Client: The target is general odorant-binding protein 69a from Tephritidae, possibly one domain of it: MKSYGLYQLLFAVFMCSAITQLHAADDKAAREACIAEAKLTATDANQVRVAAVISKLIQNDSEALKCFQLCYYKQLGLIDAAGKTNAAKTLEYMSQVSGITDTSKLAAALGTCESVKGSSGCDRLYQFEKCALAKLGV

The starting design is a 79-residue minibinder: SEEELKEFFVKKLKKLLARFLDDYKDANPEDRKELIKYVKEDIEIIFDDAKRRLKDQEFVEEVREFVDKEMAEIEALGQ

Structure prediction before any mutation:
């Protein structure tokens, strides 16, 4: 009984599933397109379908999952076809995944992590997101 | 603020569960087992983050209990 407000909040989540499903469907289309492009195995596809923060689940030696993440960034418009980062959209994305709204803190973390290296373009993006989340304390 | 961070974690769990259920409802039995495994791993990642960043650990435990109960009900229905 004492958790009534929390129970109501989570129950309201369920009752608002139609709106959440519309936003999930937009995100789902991006994930499914990138599952196909990266040619993920069925197991890897199931992992990325539910992943909250893709970079936290990717092992260092999974190039396919790292390339899925790069495709996903492109689908969201964070990176253009030439590989150039959209700074404003990337900041907004990092705010959404971290829950941090301090723009100066976000910009500093992203700027610090721009110099990371990787063995491929896919690996570099993975190292970048991992670096940025670590700097944000996530 | 602490209240804003609580809202963020609740919203993040809502999105995760919505995404999971959207795939789970139409999945075959083998895929359902994998989706449950992976959503539980993601749930743990989110709660590990919440435990580090929130001061109110009672809130974290109350939300965890609710999420665990929901997952148990989902697993029971998918038998």
């Amino acid at each position: 009984m004492k958790s009534y407000g929390l129970y109501q909040l989570l129950f309201a989540v369920f009752m608002c599933s139609a709106i959440t499903q519309l936003h999930a469907a937009d995100d789902k289309a991006a994930r499914e397109a990138c599952i196909a492009e990266a040619k993920l195995t069925a197991t890897d596809a199931n992992q990325v379908r539910v992943a909250a923060v893709i970079s936290k689940l990717i092992q260092n030696d999974s190039e396919a999952l790292k390339c899925f993440q790069l495709c996903y960034y492109k689908q969201l418009g964070l990176i253009d076809a030439a590989g150039k980062t959209n700074a404003a959209k990337t900041l907004e994305y990092m705010s959404q995944v971290s829950g941090i709204t301090d723009t100066s803190k976000l910009a500093a973390a992203l700027g610090t992590c721009e110099s990371v290296k990787g063995s491929s373009g896919c690996d570099r993006l993975y190292q970048f997101e991992k670096c940025a989340l670590a700097k944000l304390g996530v | 603020s602490e209240e804003e961070l609580k809202e963020f974690f609740v919203k993040k769990l809502k999105k995760l569960l919505a995404r999971f259920l959207d795939d789970y409802k139409d999945a075959n039995p083998e895929d359902r087992k994998e989706l449950i495994k992976y959503v539980k791993e993601d749930i743990e990642i989110i709660f590990d983050d919440a435990k580090r960043r929130l001061k109110d650990q009672e809130f974290v435990e109350e939300v965890r209990e609710f999420v665990d109960k929901e997952m148990a009900e989902i697993e029971a229905l998918g038998q």

How does it sit on the target?

Consultant: All structures and binding effects here are computed, so experiments could show something different. On binder helix 1, F8 rests against target V97, S98 and G99. Binder R19 forms a salt bridge with target D27, while D22 and D23 pair with target K28. On helix 2, E34 and Y38 meet target T43 and N46, and D42 and R53 hydrogen-bond to the target backbone at A52 and S98, respectively.

Client: Is the interaction with the target likely to be reinforced by I45A/R53V/F66D?

Consultant: No, likely undermined, and severely. In the starting design, binder I45 touches target L57, R53 bonds to target S98, and F66 grazes target F11. The variant has no reliable placement on the target, so its contacts cannot be read, and this step alone cannot divide the blame among the mutations.

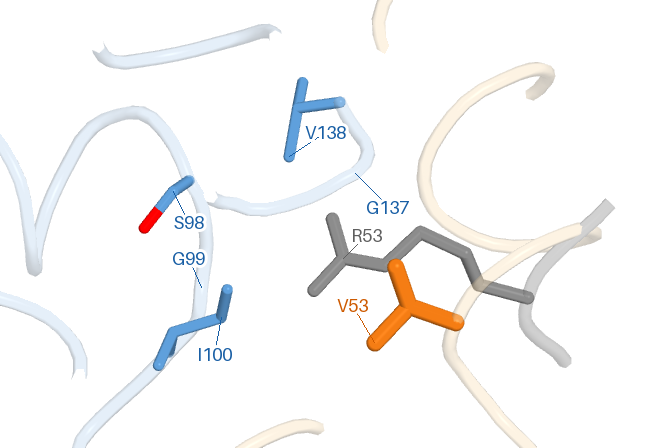
Binder R53V is shown near target S98, G99 and I100, with the old side chain gray, the new one orange and target residues blue. In every panel, a dashed line is a polar contact in that particular model; the discussion ignores those that don't recur across predictions.

Client: Tell me what R19E does to affinity for the target.

Consultant: It is predicted to lower it. Besides pairing with target D27, binder R19 hydrogen-bonds to the backbone of target R49 and A51. Glutamate gains a salt bridge with target R31, but gives up those bonds and puts a negative charge beside D27. The binder shifts, and the new pairing seems too little compensation.

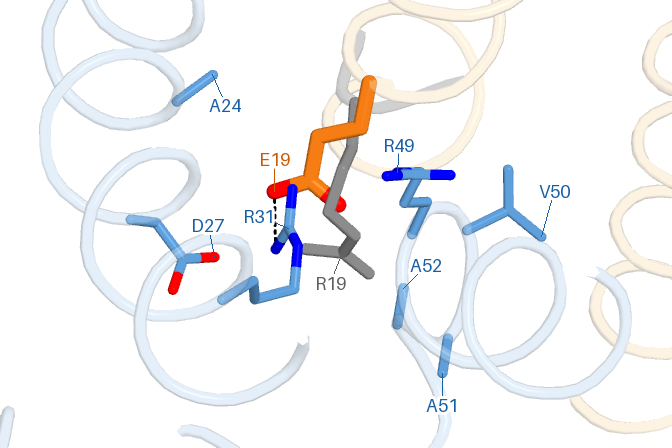
Binder R19E is shown with target D27, R31, R49 and A51.

Client: Rate F8H/L16W/D22Q: helps, hurts, or neutral?

Consultant: Hurts badly, by prediction. These mutations disturb binder F8 against target V97 to G99, enlarge L16 beside target V50, and remove the charge that D22 offers target K28. No dependable bound arrangement emerges, and any of them could be responsible.

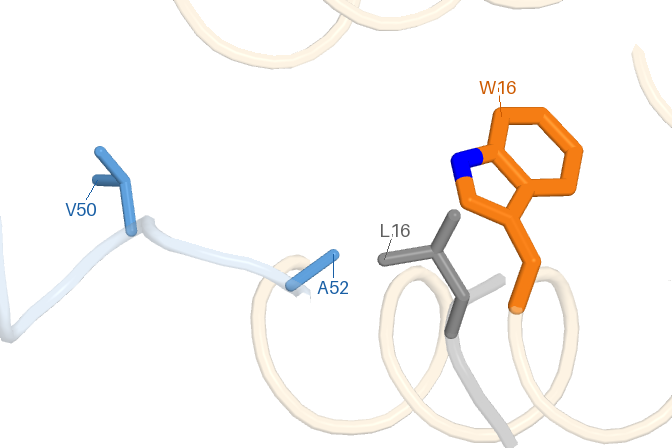
Binder L16W is shown with target V50 and A52.

Client: Is F8L likely to reinforce the interaction?

Consultant: No, it likely weakens it greatly. Binder F8 spans target V97, S98 and G99, whereas leucine reaches only G99. The binder moves, and its K12 loses a hydrogen bond to the backbone of target V97. A broad ring apparently supports this stretch better than a smaller, branched hydrophobic group.

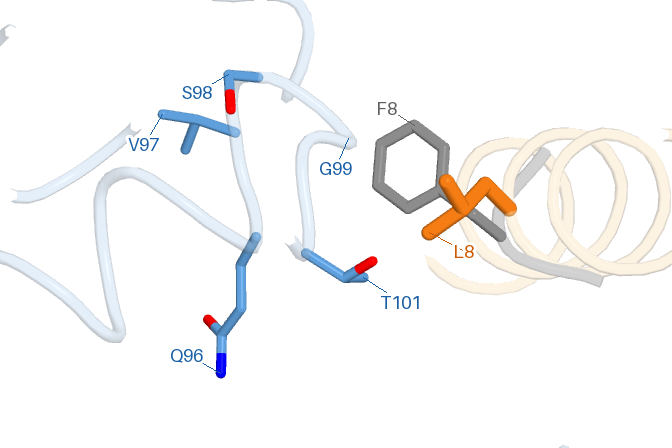
Binder F8L is shown with target V97, S98 and G99.

Client: What does R53V alone do to affinity?

Consultant: Predicted affinity falls sharply. Valine's side chain cannot replace the hydrogen bond from binder R53 to the backbone of target S98, and the variant cannot be placed with confidence. This mutation could account for the I45A/R53V/F66D result, although that does not clear the other two.

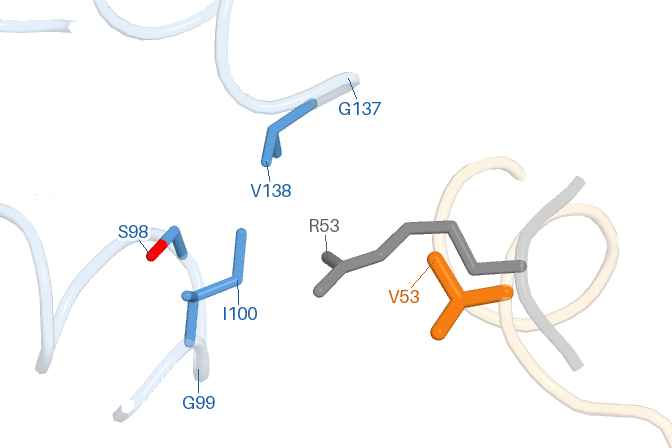
Binder R53V is shown with target S98, G99, I100 and G137.

Client: Does V39S help, hurt, or make no difference?

Consultant: It helps predicted binding. Valine and serine both only brush target V50. Elsewhere, binder D31 settles against target N46, while L16 leaves target V50 and R19 loses contact with target R49. A smaller side chain may let the helices settle differently, but the contacts give no clear explanation. V39S is carried forward in the best design so far.

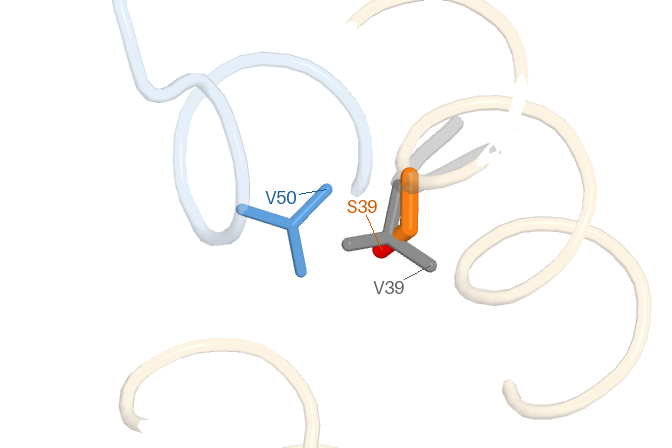
Binder V39S is shown with target V50.

Client: On that background, is L16F/E34Q/D49P likely to strengthen the interaction?

Consultant: No, a large loss is likely. Beforehand, binder L16 touches target A52, E34 hydrogen-bonds to target T43 and N46, and D49 skims target V138. Afterward there is no trustworthy placement. Proline could disrupt helix 2, since it lacks the backbone hydrogen a helix uses, but this step does not isolate it.

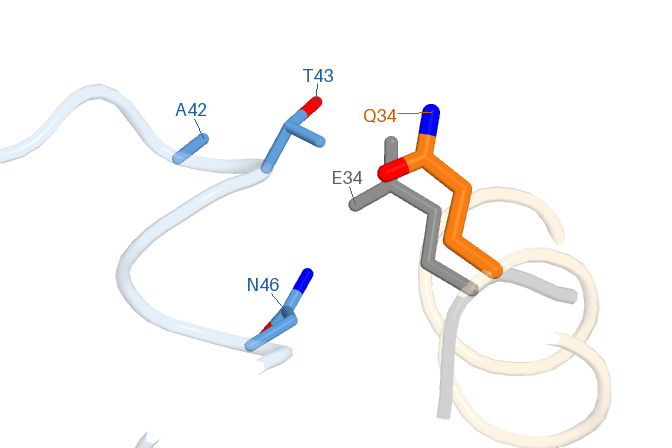
Binder E34Q is shown near target A42, T43 and N46, with the variant laid onto the earlier design's pose.

Client: Tell me what F20L does to affinity.

Consultant: It raises the predicted affinity. In the best design so far, binder F20 has only marginal contact with target V50, and the same holds for leucine. Leucine may fit more comfortably while staying hydrophobic, though the contacts do not explain the gain. F20L is kept alongside V39S.

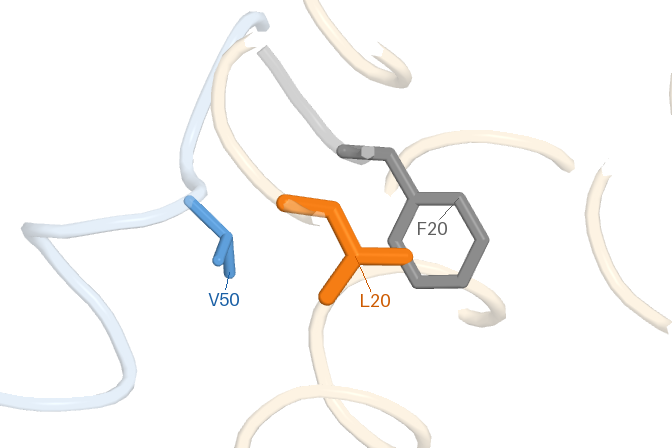
Binder F20L is shown with target V50.

Client: How do you rate D23Y/L35M/Y38F?

Consultant: It is predicted to help. Binder D23 pairs with target K28 but lies near the like charge of target E32. Tyrosine trades that salt bridge for a hydrogen bond to E32 and lies against target K28, E32 and R49. Binder M35 keeps leucine's contacts with target N46 and V50, and F38 keeps tyrosine's with target T43, N46 and Q47. Binder E41 also gains packing against target K56.

Relief of charge repulsion is a plausible reason, but no single mutation can take the credit. All three join the best design so far.

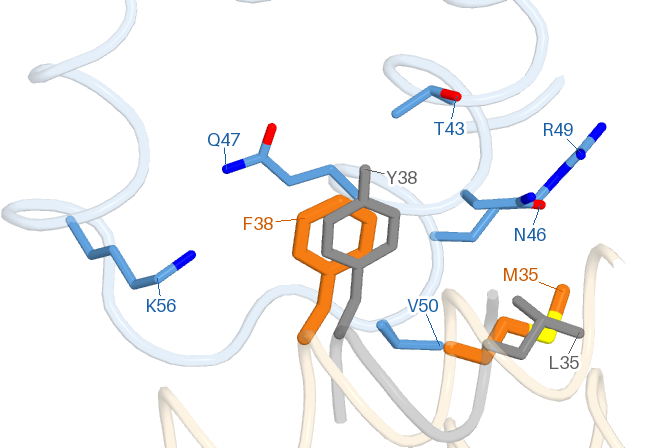
Binder Y38F and L35M are shown with target T43, N46, Q47 and V50.

Client: Is the interaction likely to be reinforced by S39L?

Consultant: No, likely undermined by a wide margin. Leucine presses on target V50, which serine hardly reaches, while binder R19 loses contact with V50 and binder E41 loses its salt bridge to target K56. New contacts elsewhere do not make up for it. With serine ahead of both valine and leucine, this position seems to favor a small or polar side chain.

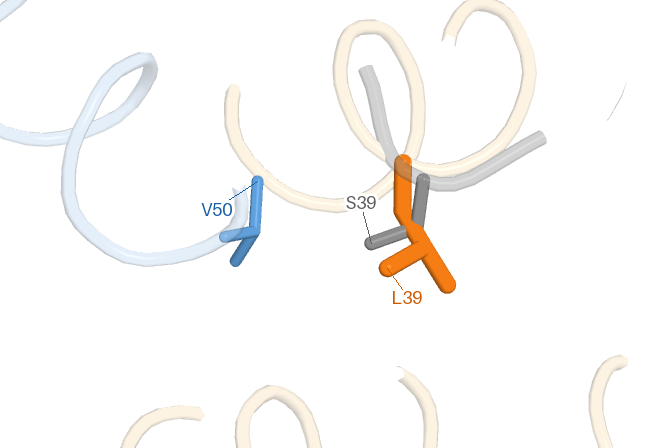
Binder S39L is shown with target V50.

Client: What does E3D do to affinity?

Consultant: It leaves the predicted affinity about unchanged. Neither acid at binder position 3 holds a lasting contact with the target, which may be why shortening it matters little. The bridge from binder E41 to target K56 disappears here too, so losing it need not be costly. E3 stays.

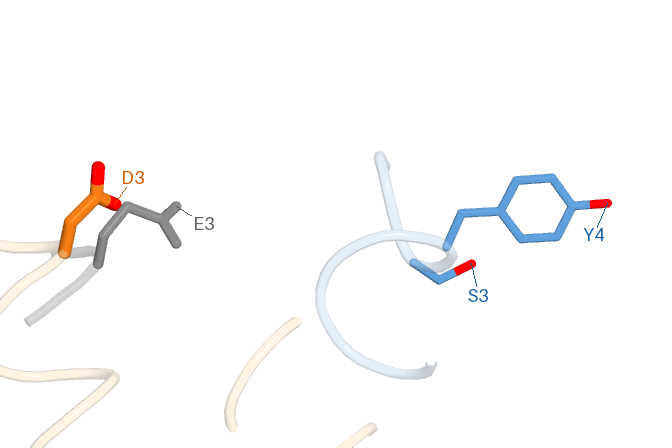
Binder E3D is shown with target S3 and Y4.

Client: Rate F8R: helps, hurts, or neutral?

Consultant: Hurts, in the prediction. Arginine only grazes target G99 and T101, where phenylalanine covers V97 to G99. As with F8L, the binder shifts and its K12 loses the bond to target V97. A long, flexible side chain seems a poor substitute for the ring.

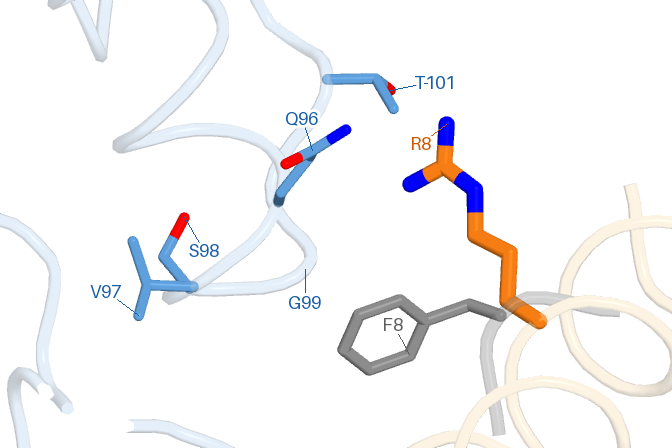
Binder F8R is shown with target V97, S98, G99 and T101.

Client: Is F8Y/F38G/E58R likely to reinforce the interaction?

Consultant: No, it is likely left much as is. Binder Y8 keeps a ring against target S98 and G99 and hydrogen-bonds to the backbone of V97. Binder G38 gives up the packing on target T43, N46 and Q47, but in a shifted pose its backbone bonds to target K56. Binder position 58 has no stable contact either way. Gains and losses might cancel, and none of these mutations is kept.

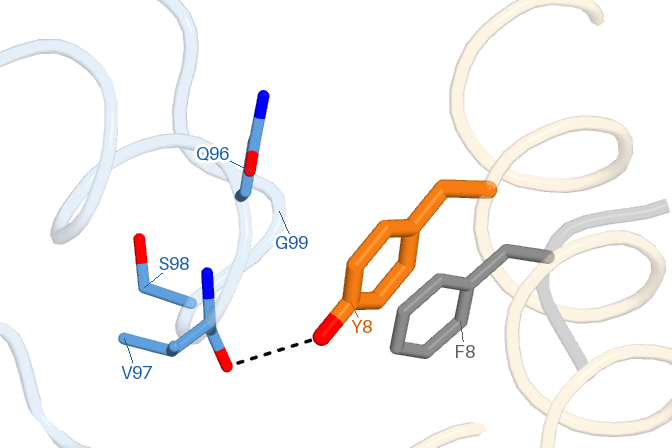
Binder F8Y is shown with target Q96, V97, S98 and G99.

Client: Tell me what L20D does to affinity.

Consultant: It is expected to lower it. Aspartate makes more contact with target V50 than leucine does, but placing a charge against a hydrophobic side chain probably carries a cost. Binder R19 gains bonds to the target backbone yet loses its salt bridge with target D27, and binder L16 leaves target A52. L20 stays.

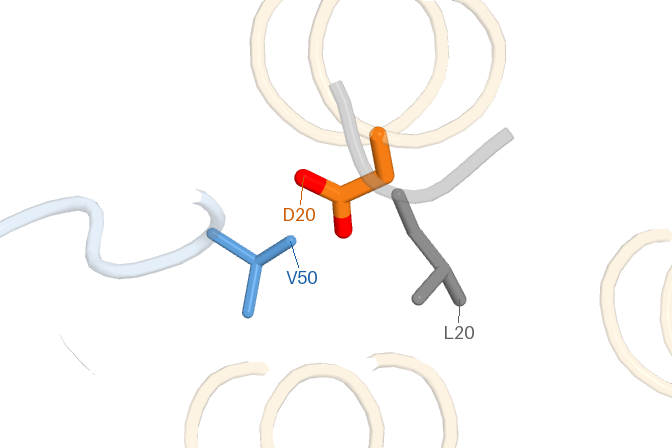
Binder L20D is shown with target V50.

Client: Does K14Q/I45H/F66E help, hurt, or come out neutral?

Consultant: Neutral, as modelled. Binder K14 rests on target V13, whereas glutamine bonds to that residue's backbone and touches target F14. Binder E66 also reaches F14, where F66 had no steady partner. Meanwhile, H45 gives up isoleucine's packing on target V53 and K56 and only skims target I58. The shifted binder seems to exchange contacts without net benefit, so the best design so far stands.

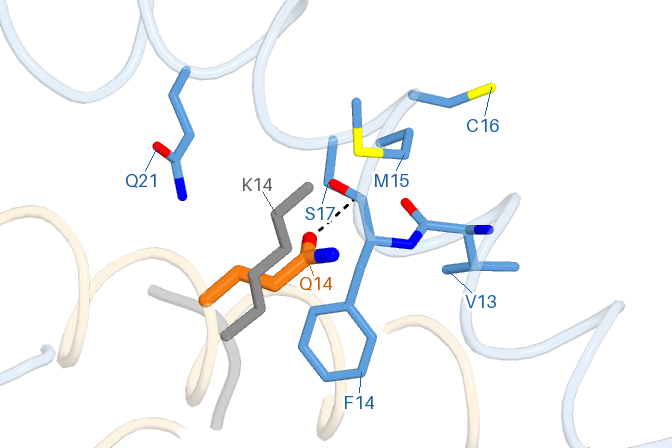
Binder K14Q is shown with target V13 and F14.

Client: Is the interaction likely to be reinforced by F38S?

Consultant: No, likely left as is. The ring's contacts with target T43, N46 and Q47 go, but the binder shifts and serine hydrogen-bonds to target K56 through both backbone and side chain. This resembles the G38 variant and suggests that a small residue allows a comparable alternative fit. F38 stays.

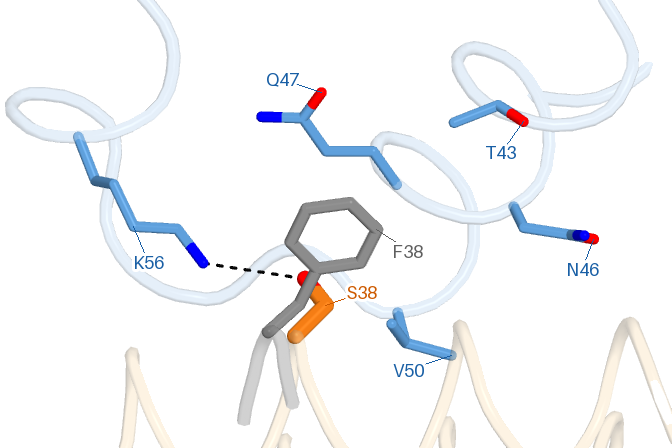
Binder F38S is shown with target T43, N46, Q47 and K56.

Client: What does D31N do to affinity?

Consultant: Computed affinity stays about the same. Aspartate and asparagine both lie against target N46 and hydrogen-bond to it, so this contact appears not to need a negative charge. The mutation is not carried forward.

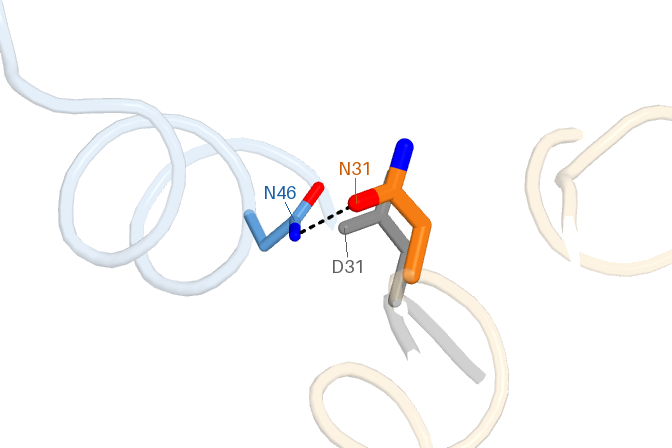
Binder D31N is shown with target N46.

Client: Rate Y23Q: helps, hurts, or neutral?

Consultant: Neutral, by prediction. Glutamine touches target R49 and V50, giving up tyrosine's contacts with target K28 and E32. The ring and its hydrogen bond therefore look dispensable. Both residues avoid a negative charge near E32, which fits the repulsion idea without proving it. Y23 is retained.

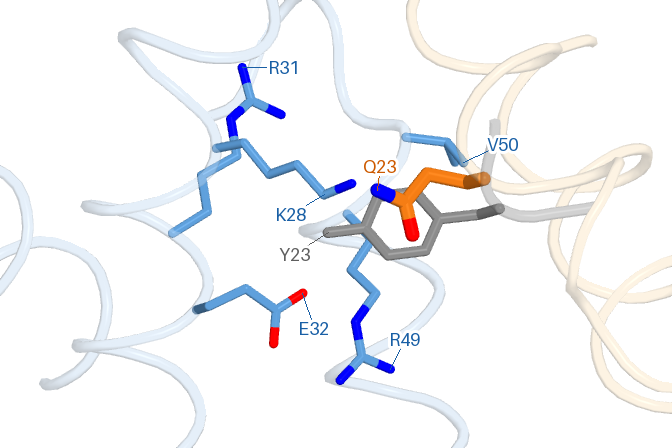
Binder Y23Q is shown with target K28, E32, R49 and V50.

Client: Is F38D likely to strengthen the interaction?

Consultant: No, it likely weakens it. Of the ring's partners, aspartate keeps only target Q47. Binder E41 also loses target K56, and binder D42 loses its packing on target V53. Unlike serine or glycine, aspartate gains no bond to K56, so the lost packing seems to go uncompensated.

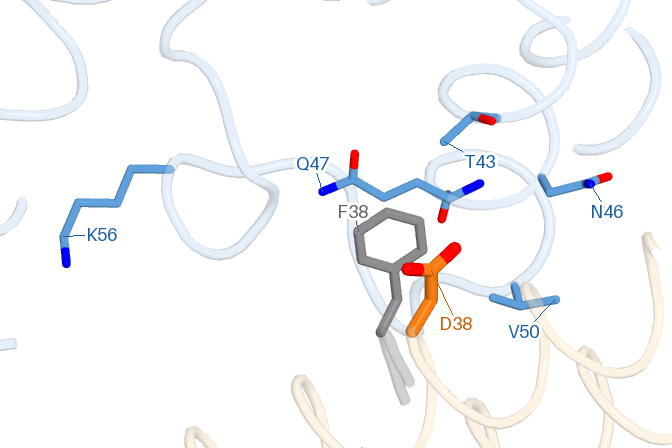
Binder F38D is shown with target T43, N46, Q47 and K56.

Client: Which design comes out best overall?

Consultant: The one carrying F20L/D23Y/L35M/Y38F/V39S. Its predicted binding is far better than the starting design's, and its interface is modelled with confidence: SEEELKEFFVKKLKKLLARLLDYYKDANPEDRKEMIKFSKEDIEIIFDDAKRRLKDQEFVEEVREFVDKEMAEIEALGQ

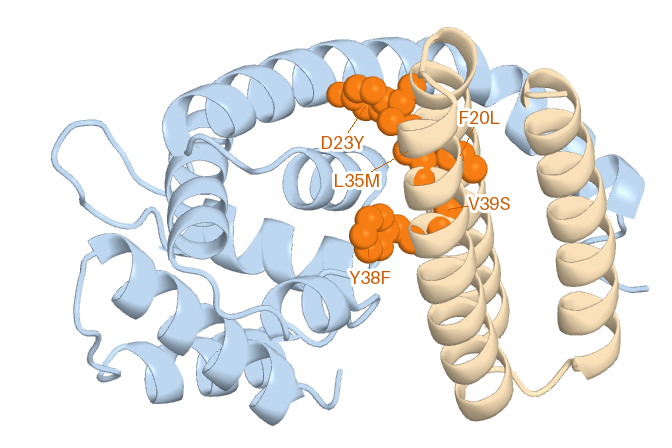
The whole final complex is shown with the target pale blue, the binder pale orange and the side chains that differ from the start as orange spheres.

Client: What does this target want from a binder?

Consultant: The predictions favor a firm hold on target V97 to G99, with an aromatic ring at binder position 8 and hydrogen bonds to the target backbone from K12 and R53. They also favor arginine at 19, reaching target D27 and the backbone of A51. Binder D22 pairs with target K28, E34 and M35 meet target N46, and D42 bonds to target A52, though no single mutation tests these.

Near target V50, the preference is for leucine at binder position 20 and a small serine at 39, and closer contact there is no guarantee of a gain. Position 23 accepts uncharged tyrosine or glutamine, 31 accepts aspartate or asparagine, and 38 accepts either a phenylalanine that packs or a serine that bonds to target K56.

The predictions argue against leucine or arginine at 8, valine at 53, leucine at 39, and a negative charge at 19, 20 or 38.